The target was a bacterial antibiotic biosynthesis monooxygenase.

Target sequence: MILRSWHGVVPSRLGDAFDLYFRKVVIDEIEDLPGNLGVFFRLETQGEFTHIFLITYWDCWASIRRFAGANAHMAVTYPDDLKYELISDPIVLHQECLTIQPWYGES

Starting antibody Fv, with heavy (H:) and light (L:) chains each numbered sequentially: VH: EVQLVQSGAEVKKPGSSVKVSCKASGYNITYTNMHWVRQAPGQGLEWIGEIDPDDGETKYNQKFKDRATLTVDKSTSTAYMELSSLRSEDTAVYYCARGIFTRRRAYLAVWGQGTLVTVSS VL: DIQMTQSPSSVSASVGDRVTITCKASQSISIYLAWYQQKPGKSPKLLIYKVGRLASGVPSRFSDSGSGTDFTLTISSLQPEDFATYFCQQAYSSPWTFGGGTKVEIK

Folding the sequences together gives this model.
């Protein structure tokens, strides 16, 4: 299993609108893809900026490359991101996991 | 706690209408679609339709299109299903169910407790 | 409409048994399938969706497999709380349609 981690920032005045947009366009697409094993995301408001943390789970590199293209370590951009003044980290982190323990669901 | 709480059981005469409510709590109702599914006694599950609470757009199973009406009141986080021209074969438990956070597919993650509607002939 | 055919309609099993339930679609539905568990007098509970994705809180003894038209649900070691009726449901295209159910009973 491969984790793909991304971070972005929007102005907090656009945070609620971005949350709905992100769910309808970005999350909905990713969760539908073959080879995607899951999606976790969180919006966290820190003053005038709202941070977006996205973790996606994948079965293999081939599935990630079908989503992200040949430059798989680059963030995927969506046309309407600019409407929300999104500042995206251009690089994503990948972590290969040999044992699955979903720490967000552990209790 | 995420919950869907439905209105109580109803007994109806043939030809009348029923309106079942489904109050959502513990999440933002606009995040995903609300679905309605029924189950006749001792039988399987039948999808009636769905509504996007954000914009009010609906999809219906063609079997129910002329008789079912799905609505949402965002201010009270309450979805409604109205079924008209009731017949005895409409006797069933009616469920509301929330999908997972995708609108492309119906994966029904959270269910209401069900509402028994009995149509006596 | 896509027809979903489940087999068997019922199965008698003992605690610790491996149980397999089959679901067949009338046309290809790719991997867009869900499995539900329903106990008498209770609402259905989502078990697995999009082939291989366990819903939150579902034990790892539940698994599924398949693509296209032929799918299976497996309970690797049946527990007392697993005696229930199981439904498959296609999520490929509306109207979303369910299988007829498989009742798992105490032998």
């Amino acid at each position: 299993m491969i984790l793909r981690s991304w971070h972005g920032v929007v102005p907090s005045r656009l945070g609620d609108a971005f949350d709905l947009y992100f769910r309808k366009v970005v999350i909905d697409e990713i969760e539908d893809l073959p080879g995607n094993l899951g999606v976790f995301f969180r919006l966290e408001t820190q003053g005038e900026f709202t941070h977006i943390f996205l973790i996606t789970y994948w079965d293999c590199w081939a599935s990630i490359r079908r989503f992200a293209g040949a430059n798989a370590h680059m963030a995927v951009t969506y046309p309407d991101d600019l409407k929300y003044e999104l500042i995206s980290d251009p690089i994503v982190l990948h972590q290969e996991c040999l044992t699955i323990q979903p720490w967000y669901g552990e209790s | 706690e995420v919950q869907l709480v439905q209105s109580g059981a109803e007994v109806k005469k043939p030809g009348s209408s029923v309106k079942v409510s489904c109050k959502a709590s513990g999440y933002n109702i606009t995040y995903t679609n609300m679905h309605w599914v029924r189950q006749a006694p001792g039988q399987g599950l039948e999808w009636i339709g769905e509504i996007d609470p954000d914009d009010g757009e609906t999809k219906y199973n063609q079997k129910f299109k002329d008789r079912a009406t799905l609505t949402v009141d965002k201010s009270t986080s309450t979805a409604y299903m109205e079924l008209s021209s009731l017949r005895s074969e409409d006797t069933a438990v009616y469920y509301c169910a929330r999908g997972i956070f995708t609108r492309r597919r119906a994966y029904l993650a959270v269910w209401g407790q069900g509402t028994l509607v009995t149509v006596s002939s | 409409d896509i027809q979903m055919t489940q087999s068997p309609s019922s199965v008698s099993a003992s605690v610790g048994d491996r149980v397999t339930i089959t679901c067949k679609a009338s046309q290809s539905i790719s991997i867009y399938l869900a499995w539900y568990q329903q106990k008498p007098g209770k609402s259905p509970k989502l078990l697995i969706y999009k082939v291989g994705r366990l819903a939150s809180g579902v034990p790892s003894r539940f698994s599924d497999s398949g693509s296209g038209t032929d799918f299976t649900l497996t309970i690797s070691s049946l527990q007392p709380e697993d005696f229930a009726t199981y439904f498959c449901q296609q999520a490929y295209s509306s109207p979303w349609t369910f299988g007829g159910g498989t009742k798992v009973e105490i032998k």

None of these binders was made or tested, so every structure and binding effect described is a prediction.

The first variant carried H:T102→V, and its predicted binding was weaker than that of the starting design. The threonine, in CDR-H3, had made a hydrogen bond to target D28. Valine has nearly the same shape but a methyl in place of the hydroxyl, so losing that bond was the likely cost, although the variant could not be placed reliably on the target. The starting design remained the current lead.

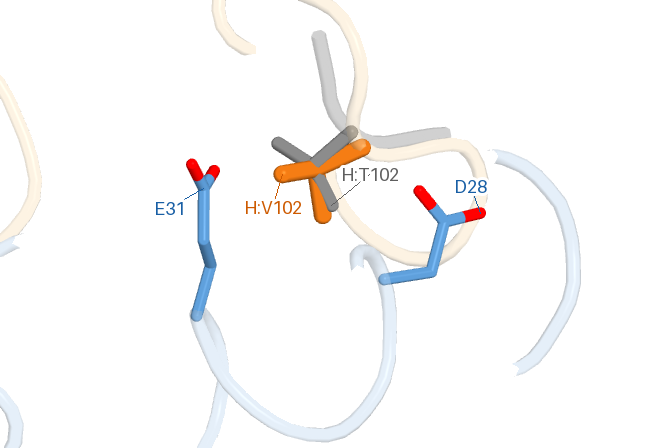
H:T102→V is shown near target D28 and E31, with the old side chain in gray, the new one in orange and the target's residues in blue. These views use one predicted model apiece and draw its polar contacts as dashes; the text goes by what most predictions agree on, which may be fewer bonds.

In short, the prediction for H:Y31→R was far worse. This CDR-H1 tyrosine had done two jobs, hydrogen bonding to target D19 and resting against target L20 and R23. No dependable pose emerged for the arginine. It could in principle have paired with the aspartate, but it probably replaced the ring's packing poorly and brought a positive charge close to target R23.

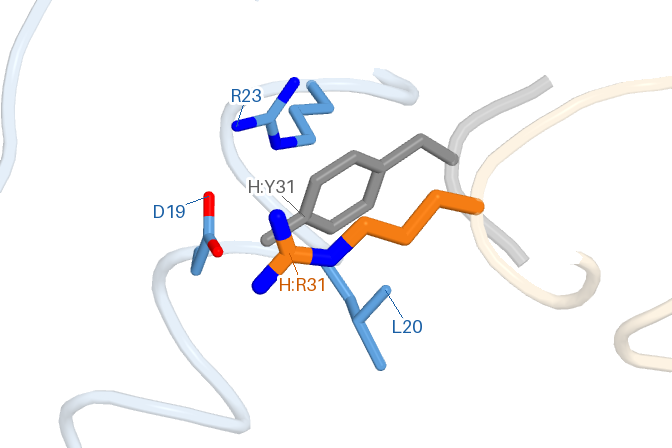
H:Y31→R is laid onto the earlier design's pose beside target D19, L20 and R23.

Modelled binding after H:F101→Y was far worse than that of the current lead. The phenylalanine, in CDR-H3, had only grazed target R23, I27 and E31. Tyrosine adds just a hydroxyl, which suggested little tolerance for a longer ring here, but its position was uncertain and the faint original contacts did not explain so large a drop.

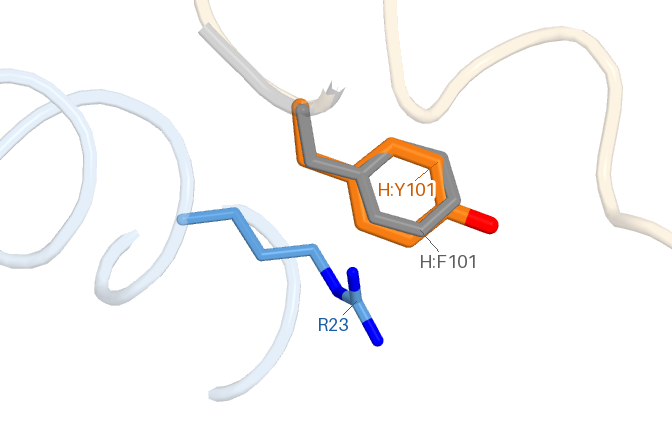
H:F101→Y is overlaid on the earlier pose near target R23.

With L:K50→L, the computed result was greatly weakened binding. The CDR-L2 lysine had donated hydrogen bonds to the backbone of target E31, L33 and N36, where a helix gives way to a loop. Helix ends of this kind expose carbonyl oxygens that suit an ammonium group. Leucine, for which no reliable placement was found, has no side-chain donor and presumably gave up all of these bonds.

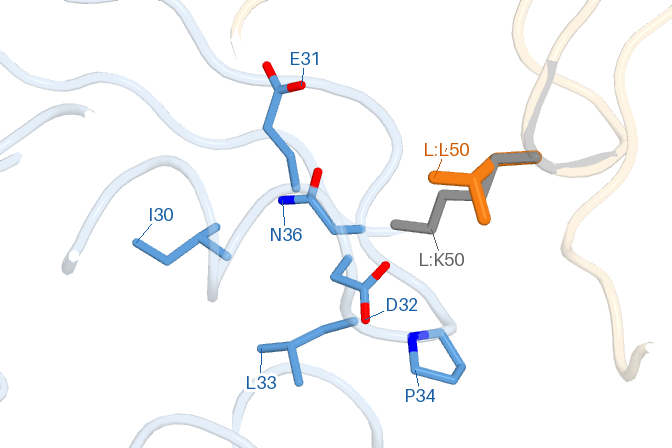
L:K50→L is set on the earlier pose among target residues including E31, L33 and N36.

The predicted verdict on H:F101→K was much worse. The phenylalanine's light contacts with the target helix gave way to an unresolved arrangement. Lysine might have reached target E31, but target R23 also bordered this position, and a long, positive side chain may have been a poor fit beside it.

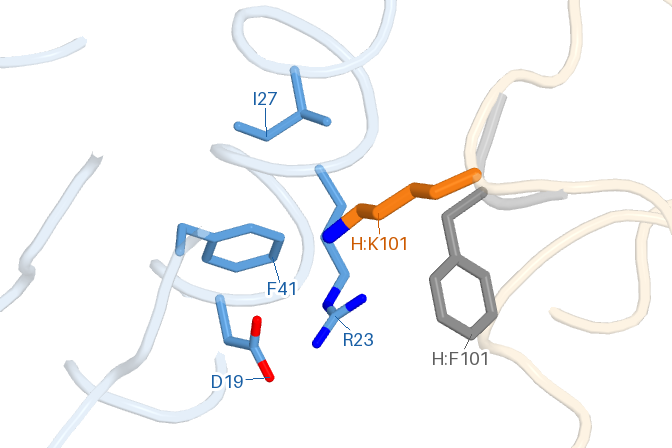
H:F101→K is laid onto the earlier pose with target D19, R23, I27 and F41.

After H:D54→Q, binding was expected to fall far below that of the current lead. The aspartate and its CDR-H2 neighbour H:D52 had both formed salt bridges with target K24. The glutamine's contacts could not be established. It can still hydrogen bond, but it is longer and neutral, so the result suggested that a short, charged partner for the lysine mattered.

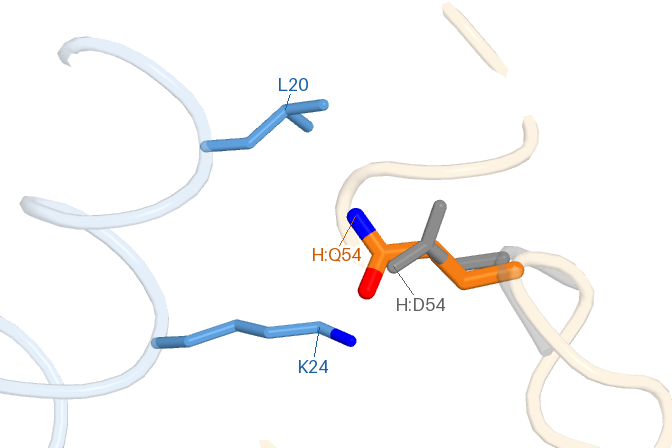
H:D54→Q is overlaid on the earlier pose next to target L20 and K24.

The change H:F101→V sharply weakened predicted binding. It replaced the ring that had brushed target R23, I27 and E31 with a small, branched hydrocarbon, and gave no trustworthy pose. Shrinking the side chain was evidently not enough, perhaps because valine offered nothing to the charged residues nearby or because its branching constrained the loop.

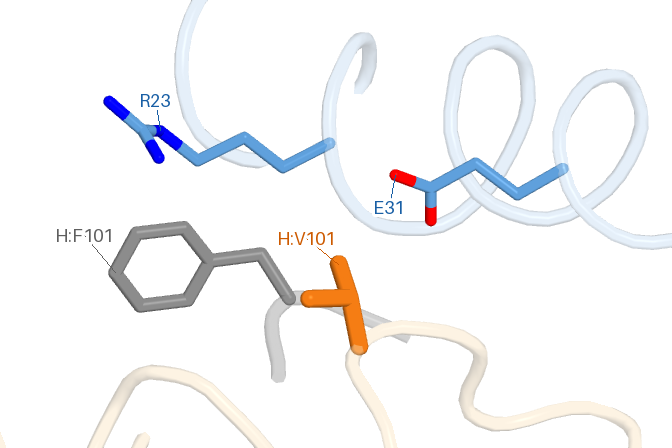
H:F101→V is shown with target R23 and E31.

In a word, the prediction for H:F101→N was better. Where phenylalanine had made only glancing contact, asparagine settled against target I27 and E31. Next door, H:T102 gained packing against target D28 and a hydrogen bond to its backbone, while L:R53 gained a hydrogen bond to target N36. In exchange, H:R104 lost its contact with target E29, and L:Y32 its bond to the backbone of target D32. Set beside tyrosine, lysine and valine, the result suggested that a compact, neutral, polar residue let the loop seat better. This variant became the current lead.

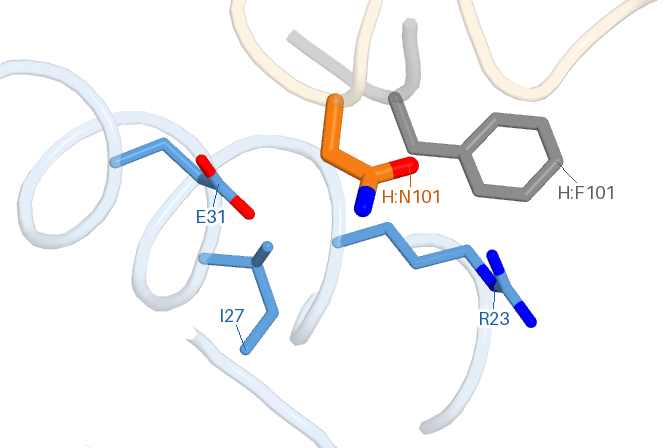
H:F101→N is shown with target R23, I27 and E31.

Computed binding after L:R53→Y was much poorer than that of the current lead. In that lead, the CDR-L2 arginine formed a salt bridge with target E31, hydrogen bonded to target N36 and the backbone of L37, and lay against target L37 and G38. The tyrosine could not be positioned with confidence. A rigid, neutral ring seemed unlikely to reproduce that combination of charge, reach and hydrogen bonding.

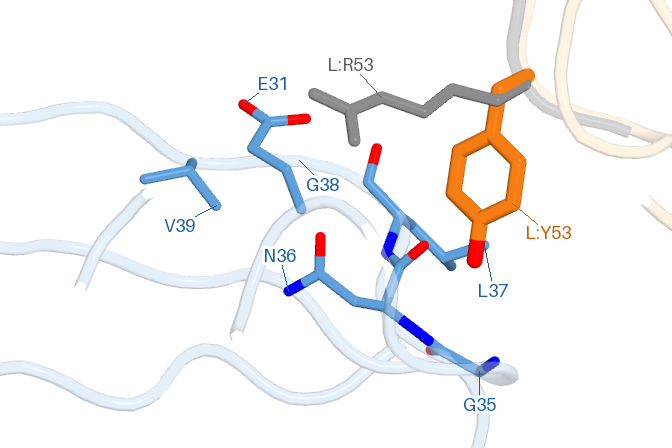
L:R53→Y is set on the earlier pose near target E31 and the stretch from G35 to V39.

For H:T102→S, the predicted effect was a large loss of binding. The threonine now hydrogen bonded to both the side chain and backbone of target D28, and packed against target D28 and E31. Serine keeps the hydroxyl and lacks only the methyl, yet its pose was uncertain. Together with the valine result, this implied that both groups mattered, with the methyl perhaps filling space and keeping the hydroxyl oriented.

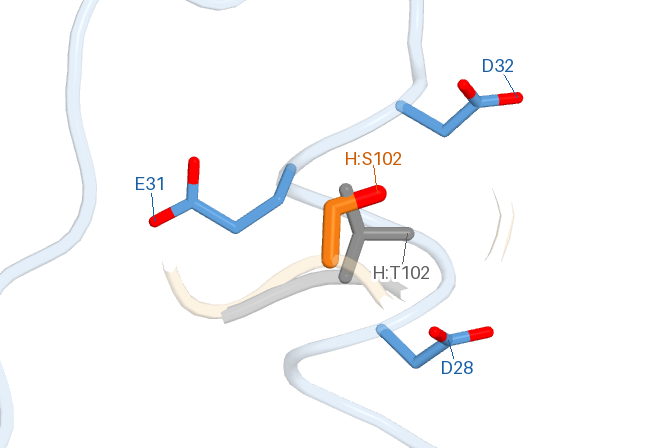
H:T102→S is laid onto the earlier pose beside target D28, E31 and D32.

Put briefly, H:R105→K was predicted to be far worse. This CDR-H3 arginine had leaned on target D32 and formed a salt bridge with it. Lysine preserved the charge but yielded no clear bound arrangement. The site probably depended on arginine's reach and flat guanidinium group, which can engage both oxygens of a carboxylate.

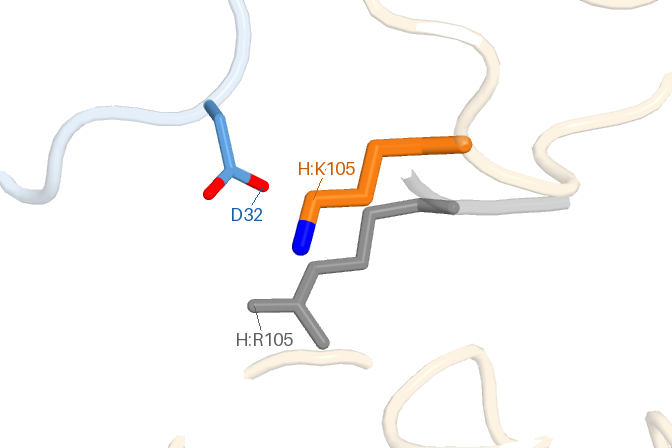
H:R105→K is overlaid on the earlier pose at target D32.

Modelled binding after H:T30→L was better than that of the current lead. The CDR-H1 threonine had scarcely reached target L20, whereas leucine packed against it. A longer, nonpolar side chain plausibly made better use of this hydrophobic spot on the helix. Elsewhere, H:R104 regained contact with target E29, and L:R53 lost contact with target G38. The change was carried forward alongside H:F101→N.

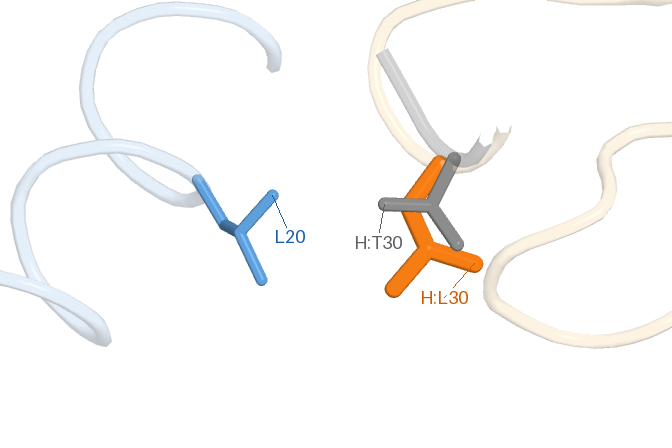
H:T30→L is shown beside target L20.

The variant with H:T102→F was computed to bind much more weakly than the current lead. Phenylalanine removed the hydroxyl that had bonded to target D28 and put a large ring where threonine had fitted against target D28 and E31. Its own contacts were unresolved, but crowding and lost hydrogen bonds were both plausible. Like valine and serine, it pointed to a site closely matched to threonine.

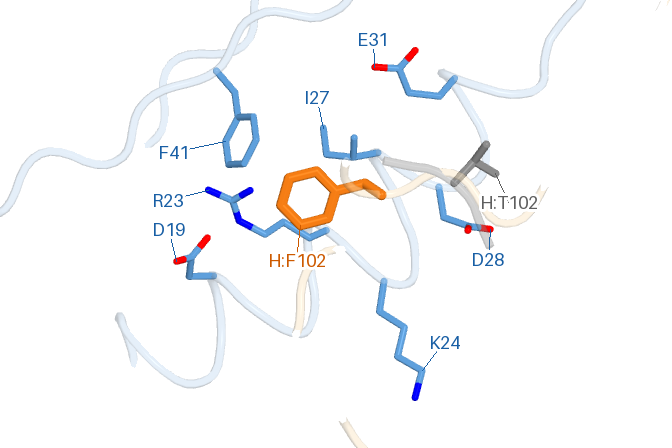
H:T102→F is set on the earlier pose among target residues including I27, D28 and E31.

Summed up in a word, the prediction for H:I100→G was better. The CDR-H3 isoleucine had only skimmed target E31, and glycine made no lasting contact with the target at all. However, the adjacent H:N101 gained a hydrogen bond to target E31. The benefit therefore appeared indirect, with less bulk or a freer backbone perhaps letting the asparagine align. The change joined H:F101→N and H:T30→L in the current lead.

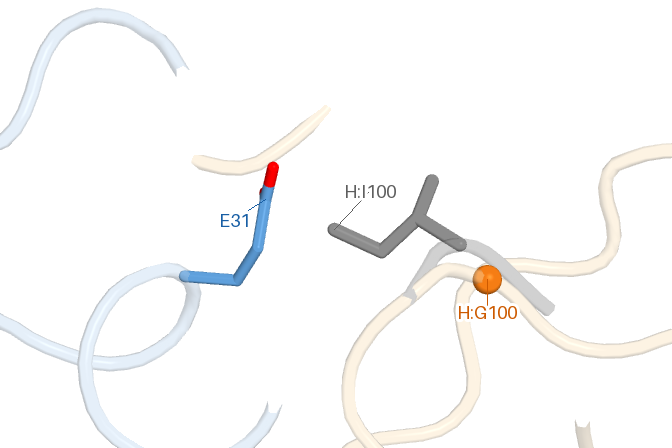
H:I100→G is shown with target E31.

After H:R105→M, predicted binding was far below that of the current lead. Methionine has a long, flexible side chain that might have mimicked the arginine's packing against target D32, but it cannot form the salt bridge. No firm pose showed whether any packing survived, and the result suggested that length without the guanidinium group was insufficient.

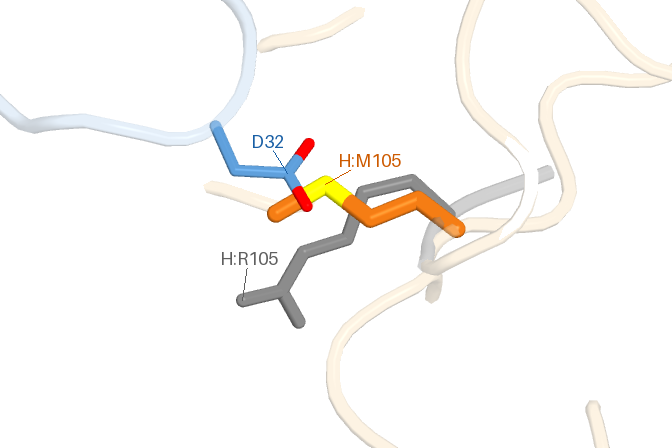
H:R105→M is shown next to target D32.

With H:R105→D, binding was predicted to weaken greatly. The change exchanged the positive partner of target D32 for a short, negative side chain. Its placement was uncertain, but it would be expected to lose the salt bridge and might be repelled by this acidic part of the helix. As with lysine and methionine, arginine was preferred, and the current lead stayed as it was.

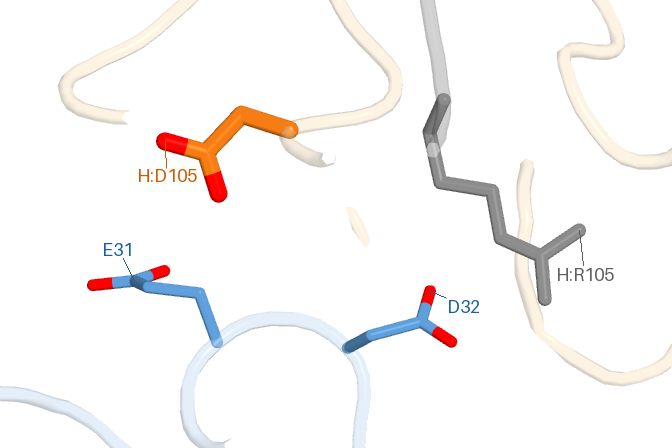
H:R105→D is laid onto the earlier pose near target E31 and D32.

The best design overall combined H:T30→L, H:I100→G and H:F101→N. Its predicted binding was far better than that of the start, and its interface was modelled with confidence.

Final sequence: VH: EVQLVQSGAEVKKPGSSVKVSCKASGYNILYTNMHWVRQAPGQGLEWIGEIDPDDGETKYNQKFKDRATLTVDKSTSTAYMELSSLRSEDTAVYYCARGGNTRRRAYLAVWGQGTLVTVSS VL: DIQMTQSPSSVSASVGDRVTITCKASQSISIYLAWYQQKPGKSPKLLIYKVGRLASGVPSRFSDSGSGTDFTLTISSLQPEDFATYFCQQAYSSPWTFGGGTKVEIK

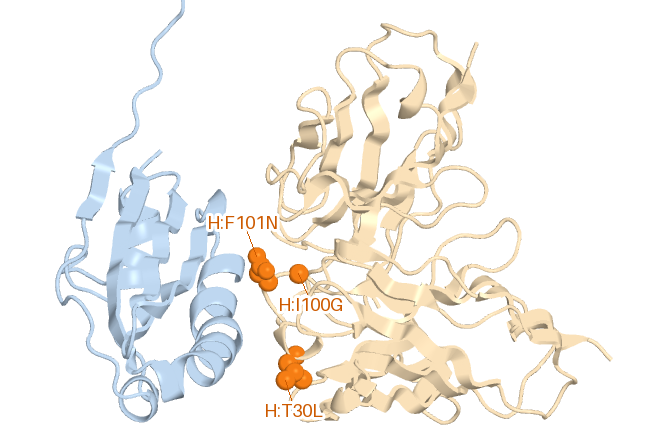
The whole final complex is shown with the target in pale blue, the binder in pale orange and the side chains that differ from the start as orange spheres.

Taken together, the predictions favored a binder that matched the changing chemistry along the target's helix. Around target D19, L20 and R23, they favored a nonpolar leucine at H:30 and a tyrosine at H:31 that could both pack and hydrogen bond. Target K24 suited carboxylates, and H:D52, H:D54 and H:D55 all formed salt bridges with it in the final model, although only H:D54 was varied.

Along the acidic stretch from target D28 to D32, the preference was for glycine at H:100, a compact amide at H:101 facing target E31, threonine at H:102 on target D28, and arginine at H:105 on target D32. H:R103 and H:R104 also engaged target D28 but were never changed. Where the helix ended, the predictions favored positive hydrogen bond donors, with L:K50 meeting the target's backbone and L:R53 pairing with target E31.

The predictions disfavored removing those charges at H:54, H:105, L:50 or L:53, placing a positive residue near target R23, and putting bulky rings at H:101 or H:102. Even conservative changes, threonine to serine at H:102 and arginine to lysine at H:105, were costly. The predicted gains all came from positions that had made only slight contact, with the well-connected polar residues left in place.